An arginine flanked by leucines on the face of a helix marked the binding site studied here on the bacterial arginine repressor.

Target sequence: MTKPKTISGKDTKTLIEALRMILQSNTVGTQEEIKLALEELGHEVNQSKISRLLRRLGAVKTTNERRQTIYTLPIDPAPPASKSIMSELITSIHTNESLIVIHTNPGSASLIGRLLDHHREPLMILGTVAGDDTVFIAPQSVKKIMKTLQLIQTFLAQMT

Starting minibinder, 64 residues: SYEEQVRLHIEQFKAQLRYEGASEEETERLAQQLADEIERYGMTIAQIEDRLFEMVDEWIARNQ

Backbone model:
Amino acid sequence: MTKPKTISGKDTKTLIEALRMILQSNTVGTQEEIKLALEELGHEVNQSKISRLLRRLGAVKTTNERRQTIYTLPIDPAPPASKSIMSELITSIHTNESLIVIHTNPGSASLIGRLLDHHREPLMILGTVAGDDTVFIAPQSVKKIMKTLQLIQTFLAQMT
Amino acid sequence: SYEEQVRLHIEQFKAQLRYEGASEEETERLAQQLADEIERYGMTIAQIEDRLFEMVDEWIARNQ
Repeated sequence: MTKPKTISGKDTKTLIEALRMILQSNTVGTQEEIKLALEELGHEVNQSKISRLLRRLGAVKTTNERRQTIYTLPIDPAPPASKSIMSELITSIHTNESLIVIHTNPGSASLIGRLLDHHREPLMILGTVAGDDTVFIAPQSVKKIMKTLQLIQTFLAQMT
Repeated sequence: SYEEQVRLHIEQFKAQLRYEGASEEETERLAQQLADEIERYGMTIAQIEDRLFEMVDEWIARNQ
């Protein structure tokens, strides 16, 4: 089934969101793979546009658990762009092999925990426990814990 | 303090609505509605949390 690909100036926000979804899947390691994935979603883009968008999103090459080079969004995505209220409450986010741990300003952990719990399915979170200044997050899969971490960081950055 | 927590929850509520695609006008209208309910009913933080997520879910349902 073949359909024509279209590009519109209005679709830049949709293009950025499609690219973000592709990068969050942690499955693409070259700009050609990114181009092909975007074309499958109906976006016709050239390599120079992809390169500019990757730079705009702060994407980096890294090695996944299977020793494959992939493009991914960094744990601390992009330059200090917007003043997200949620990011102002968070002092650090870390993970080990089993848990993601968020440290917050005193008294703010429950706010962060409830927000994440409300969105747990798309964030691949099994559950959270919030104290006064600390949120423990159990991922749905420890094998995919870095994906969960990246989803959480992107989500919190978008709470502007 | 309670006042600071109310402020943070209202800002969280607005951020969630924007994330879901609400206009700035609609976001501010709903935020004022939540603020008015908080004051009128003297809501606890737990009640505010339950209510704000309910309002986000209602908005999503109306706009899907």

Every structure and every effect on binding below was computed rather than measured.

At the start, binder helix 1 lay along the target's Ile85, Leu89, Leu111, Leu115 and Met159, while helix 3 faced its Arg114 and His118. Each step mutated the parent sequence, the best design so far. Residues numbered above 64 are the target's; lower numbers are the binder's unless stated otherwise.

## Step 1: Ala15

Mutating alanine 15 to valine was predicted to make the binder bind far less strongly. Ala15 had rested against target Met159, and the variant could not be placed reliably. Possibly a branched side chain lacked room there.

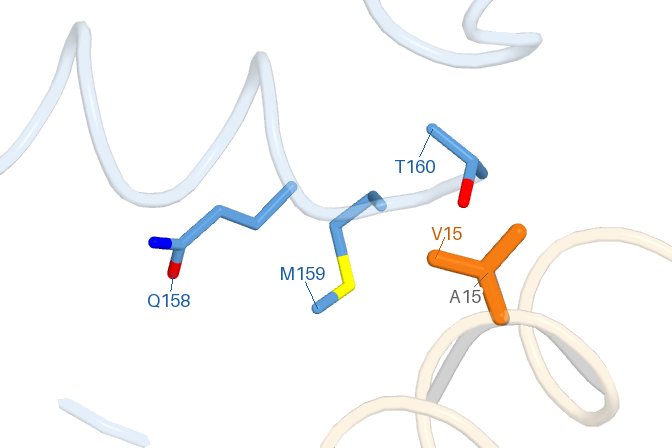
Alanine 15 (gray) to valine (orange), overlaid on the parent's pose, with target Gln158, Met159 and Thr160 (blue). Here and below, any dashes link polar atoms that lie close in one sampled model; the discussion ignores those that don't recur across predictions.

## Step 2: Arg18 and Tyr19

With arginine 18 to glutamine and tyrosine 19 to phenylalanine, the binder was expected to bind far less tightly. Arg18 had hydrogen-bonded to the target's Thr160 backbone, and Tyr19 had lain against Phe155, Gln158 and Met159. No dependable binding arrangement emerged, and this step could not separate the mutations.

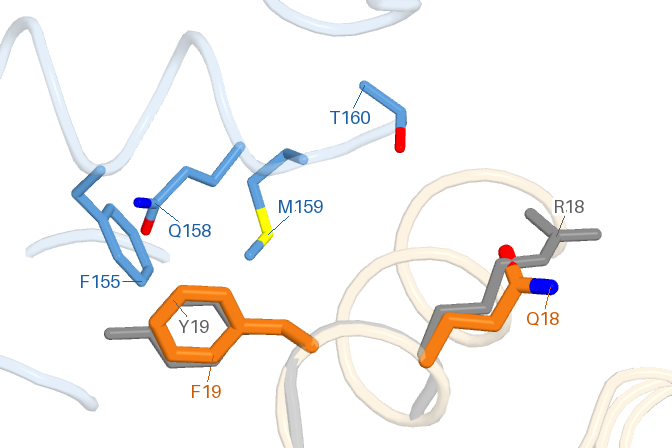
Arginine 18 to glutamine and tyrosine 19 to phenylalanine, overlaid on the parent's pose near target Phe155 and Thr160.

## Step 3: Gln12 and Ser23

With glutamine 12 to tryptophan and serine 23 to threonine introduced, predicted affinity rose, and both were kept. Trp12 retained glutamine's contacts with target Leu111 and Leu115 and added Met86 and Leu89, while Arg7 gained a salt bridge to Glu88. Loop position 23 stayed off the interface, so covering this greasy patch was the likelier cause.

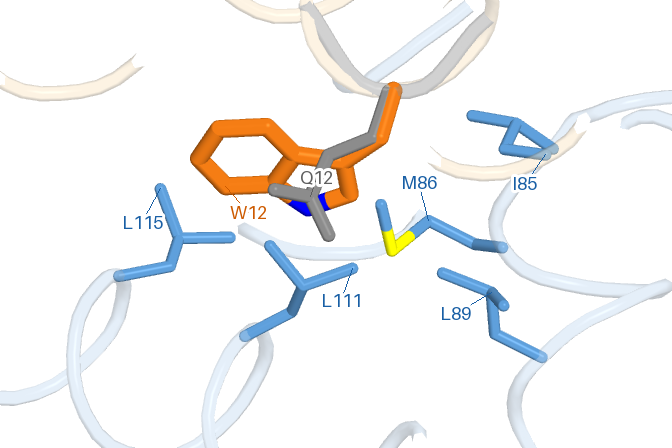
Glutamine 12 to tryptophan, with target Met86, Leu89, Leu111 and Leu115.

## Step 4: Trp12

Tryptophan 12 to valine came next. This binder was modelled to bind far more strongly and became the parent sequence. Val12 touched only Met86 and Leu111, but Ala15 now reached target Thr160, and Phe53 reached Leu111. A compact hydrophobic residue may have let both helices settle better.

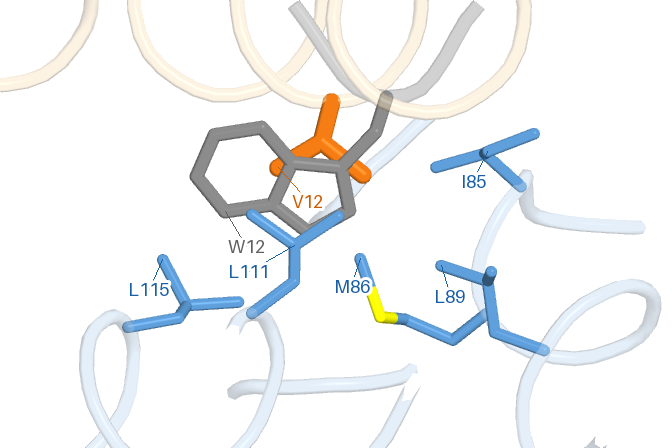
Tryptophan 12 to valine, with target Ile85, Met86 and Leu111.

## Step 5: Arg7 and Gln64

Arginine 7 to phenylalanine with glutamine 64 to leucine weakened predicted binding. Phe7 lost the salt bridge to Glu88. The previously free chain end met the target's Lys49, Arg52 and Leu53, and polar contacts appeared elsewhere, apparently without compensating.

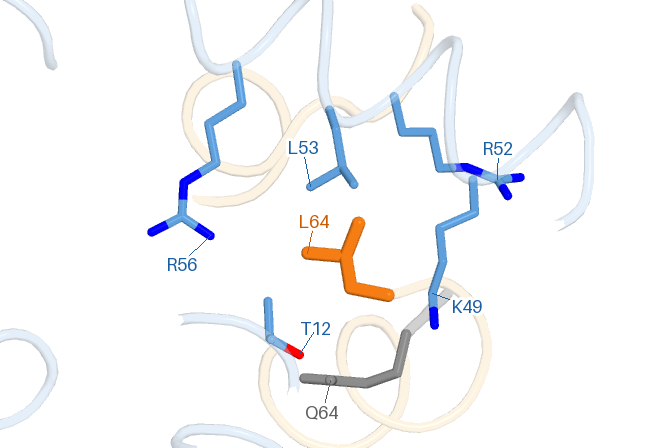
Glutamine 64 to leucine, with target Lys49, Arg52 and Leu53.

## Step 6: Phe53

Changing phenylalanine 53 to glutamine was predicted to make binding much weaker. The ring had nestled among target Leu111, Arg114, Leu115 and His118, whereas glutamine reached only His118. Its new hydrogen bond there seemed a poor exchange for buried nonpolar surface.

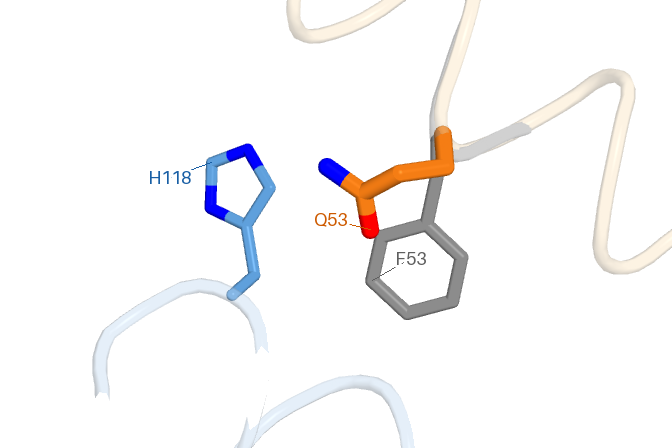
Phenylalanine 53 to glutamine, with target His118.

## Step 7: Gln16 and Ile48

With glutamine 16 to methionine and isoleucine 48 to valine, the binder was expected to bind more tightly, and both were carried forward. Position 16 kept Leu115 and added His118, and Glu49 regained a hydrogen bond to the Leu111 backbone. Flexible, nonpolar methionine plausibly suited this surface, although position 48, off the interface, could have helped indirectly.

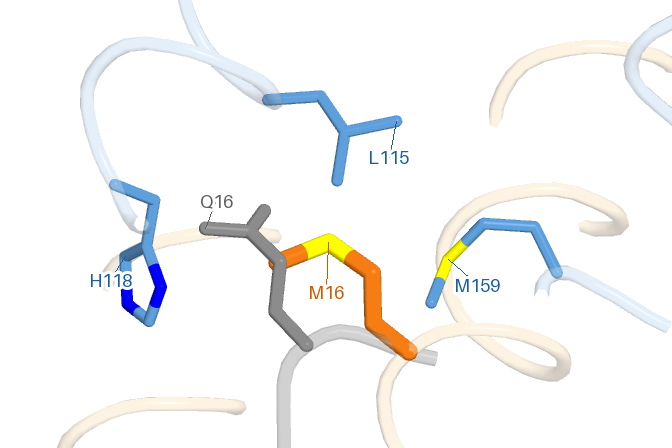
Glutamine 16 to methionine, with target Leu115, His118 and Met159.

## Step 8: Glu20 and Leu52

With glutamate 20 to aspartate and leucine 52 to phenylalanine introduced, computed affinity fell. Phe52 pressed on Leu111, which leucine had only grazed, but Asp20 lost a faint contact with target Arg52, and Gln5 lost its hydrogen bond to Ser108. Neither mutation could be singled out.

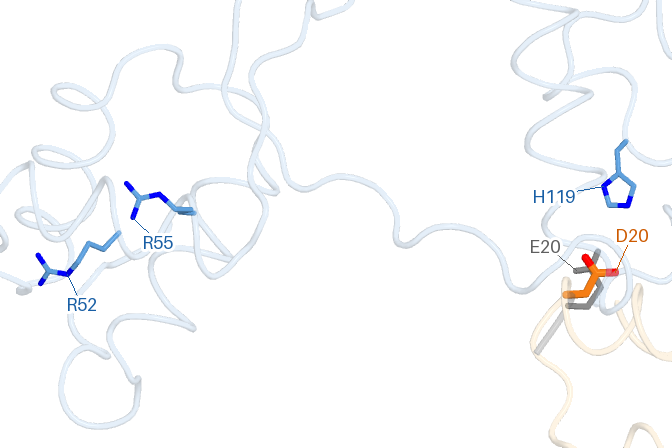
Glutamate 20 to aspartate, with target Arg52, Arg55 and His119.

## Step 9: Leu8

Leucine 8 to isoleucine was evaluated. Predicted binding roughly matched that of the parent sequence, which was retained. Ile8 kept target Leu89 but left Glu88, and the Gln5 hydrogen bond disappeared. Either aliphatic shape seemed adequate.

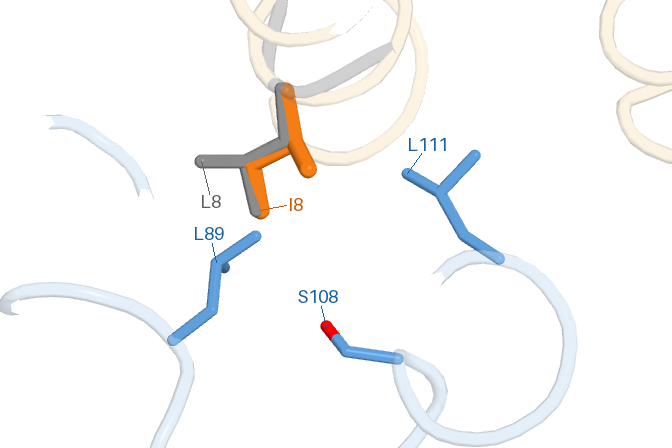
Leucine 8 to isoleucine, with target Leu89, Ser108 and Leu111.

## Step 10: Phe53 and Ile60

Phenylalanine 53 to tyrosine with isoleucine 60 to serine greatly weakened modelled binding. Tyr53 kept the ring's partners and added hydrogen bonds to the Leu111 and Leu115 backbone, while position 60 lost a glancing contact with His118. The contacts did not explain so large a drop; burying a hydroxyl may have been costly.

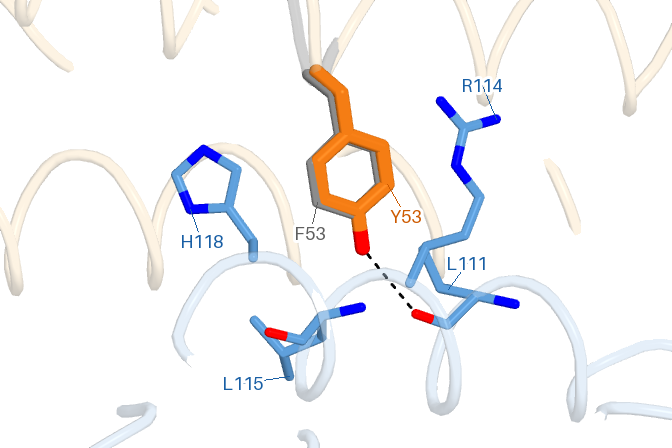
Phenylalanine 53 to tyrosine, with target Leu111, Arg114, Leu115 and His118.

## Step 11: Tyr19 and Phe53

Mutating tyrosine 19 to glycine and phenylalanine 53 to leucine was predicted to leave binding far weaker. Gly19 gave up target His119, Phe155, Gln158 and Met159, Leu53 lost Leu111 and Leu115, and the binder shifted. Removing both rings probably loosened both helices.

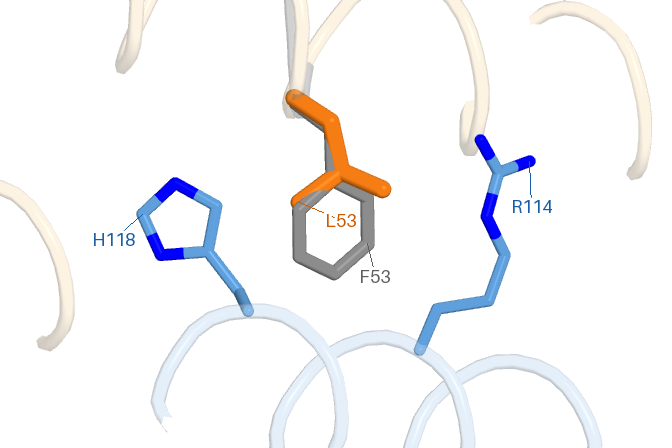
Phenylalanine 53 to leucine, with target Arg114 and His118.

## Step 12: Gln5

With glutamine 5 to isoleucine, the binder was expected to bind less tightly. Isoleucine could not hydrogen-bond to target Ser108 and found no other partner. That bond had vanished harmlessly in step 9, so polarity here may have mattered more than the bond itself.

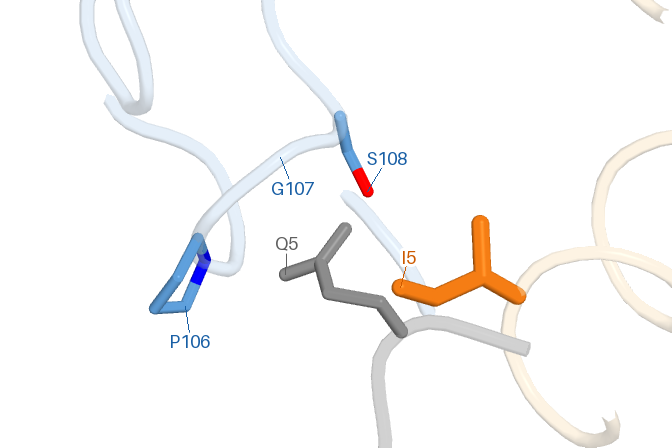
Glutamine 5 to isoleucine, with target Pro106, Gly107 and Ser108.

## Step 13: Tyr19 and Ile60

With tyrosine 19 to phenylalanine and isoleucine 60 to asparagine introduced, predicted affinity held about steady, and neither was kept. Phe19 preserved tyrosine's contacts, while Asn60 no longer brushed His118. The hydroxyl looked dispensable, casting suspicion on the Arg18 mutation in step 2, although that parent sequence differed.

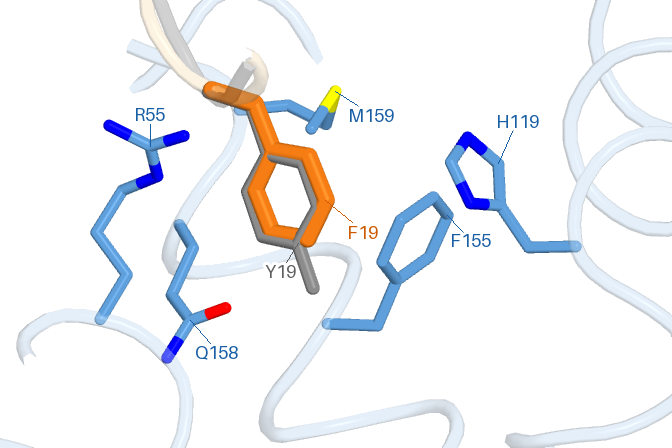
Tyrosine 19 to phenylalanine, with target His119, Phe155, Gln158 and Met159.

## Step 14: Tyr19 and Phe53

Tyrosine 19 to phenylalanine was paired with phenylalanine 53 to alanine. This binder was modelled to bind far more weakly than the parent sequence. Phe19 again held its contacts, but Ala53 reached only Arg114, and Glu49 lost its salt bridge there. Given step 13, the missing ring at 53 was the probable cause.

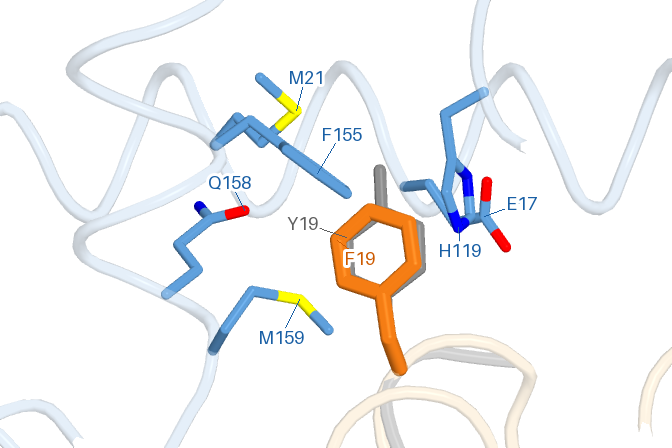
Tyrosine 19 to phenylalanine, with target His119, Phe155 and Met159.

## Step 15: Arg7 and Asp50

Arginine 7 to lysine with aspartate 50 to serine weakened predicted binding. Lys7, though still positive, did not maintain the salt bridge to Glu88, and Ser50 merely skimmed Arg114, aspartate's former charge partner. Either loss could have been responsible.

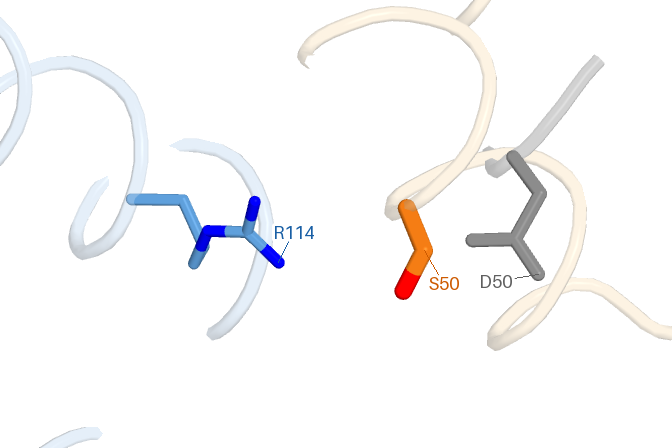
Aspartate 50 to serine, with target Arg114.

## Step 16: Ala15 and Glu49

Changing alanine 15 to glycine and glutamate 49 to tryptophan was predicted to reduce binding sharply. Gly15 scarcely reached Met159 and Thr160. Trp49 leaned on Leu111 and Arg114 without glutamate's hydrogen bonds or salt bridge, and the binder moved. Tryptophan's bulk or glycine's poor helix propensity may have contributed.

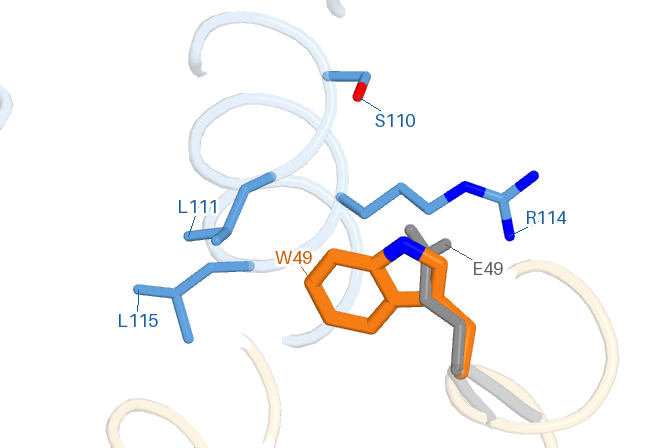
Glutamate 49 to tryptophan, with target Ser110, Leu111 and Arg114.

## Step 17: Tyr19 and Phe53

With tyrosine 19 to leucine and phenylalanine 53 to tyrosine, the binder was expected to bind far less tightly. Leu19 retained only target Phe155, while Tyr53 repeated its backbone hydrogen bonds. Both Tyr53 variants fared badly, suggesting an unwelcome hydroxyl, though neither isolated it.

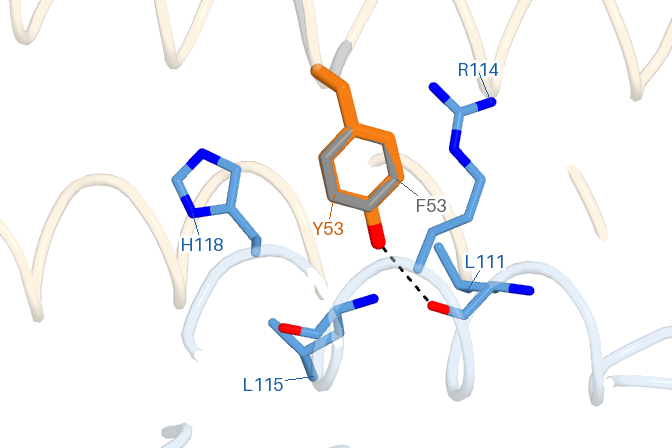
Phenylalanine 53 to tyrosine, among target Leu111, Arg114, Leu115 and His118.

## Step 18: Glu49 and Asn63

With glutamate 49 to arginine and asparagine 63 to serine introduced, computed affinity was about unchanged, and the parent sequence stayed. Arg49 still lay against Ser110 and Leu111 but lost glutamate's hydrogen bonds and its salt bridge to Arg114. Position 63 remained off the interface. Negative charge at 49 thus appeared inessential.

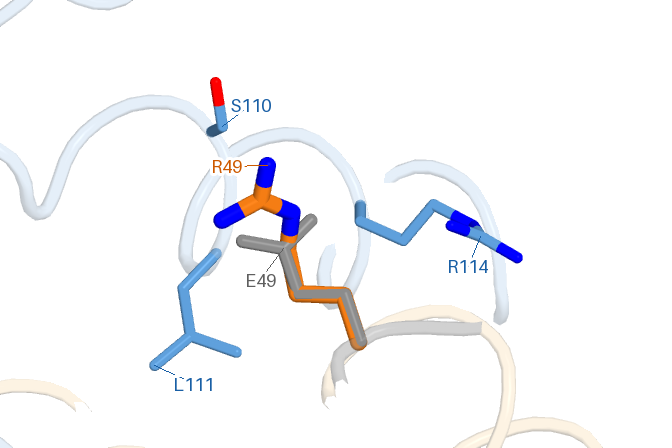
Glutamate 49 to arginine, with target Ser110, Leu111 and Arg114.

## The resulting design

The best design came from step 7, carried Val12, Met16, Thr23 and Val48, and was predicted to bind far more strongly than the start.

Final sequence: SYEEQVRLHIEVFKAMLRYEGATEEETERLAQQLADEIERYGMTIAQVEDRLFEMVDEWIARNQ

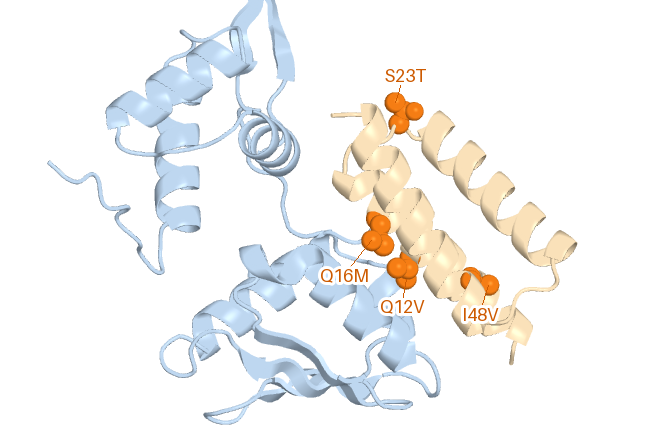
The final complex, with the target pale blue, the binder pale orange and the changed side chains as orange spheres.

The predictions favored a hydrophobic core over target Leu111 and Leu115: phenylalanine at binder position 53, compact valine at 12 and probably methionine at 16. Around it they favored alanine at 15, an aromatic ring at 19, and leucine or isoleucine at 8. At the rim they favored polar Gln5 and, less certainly, Arg7, Arg18 and Asp50, facing target Glu88, Thr160 and Arg114 respectively.

They argued against replacing Phe53, or placing valine at 15 or isoleucine at 5. Paired mutations also cautioned against removing the ring at 19 and against combining glycine at 15 with tryptophan at 49.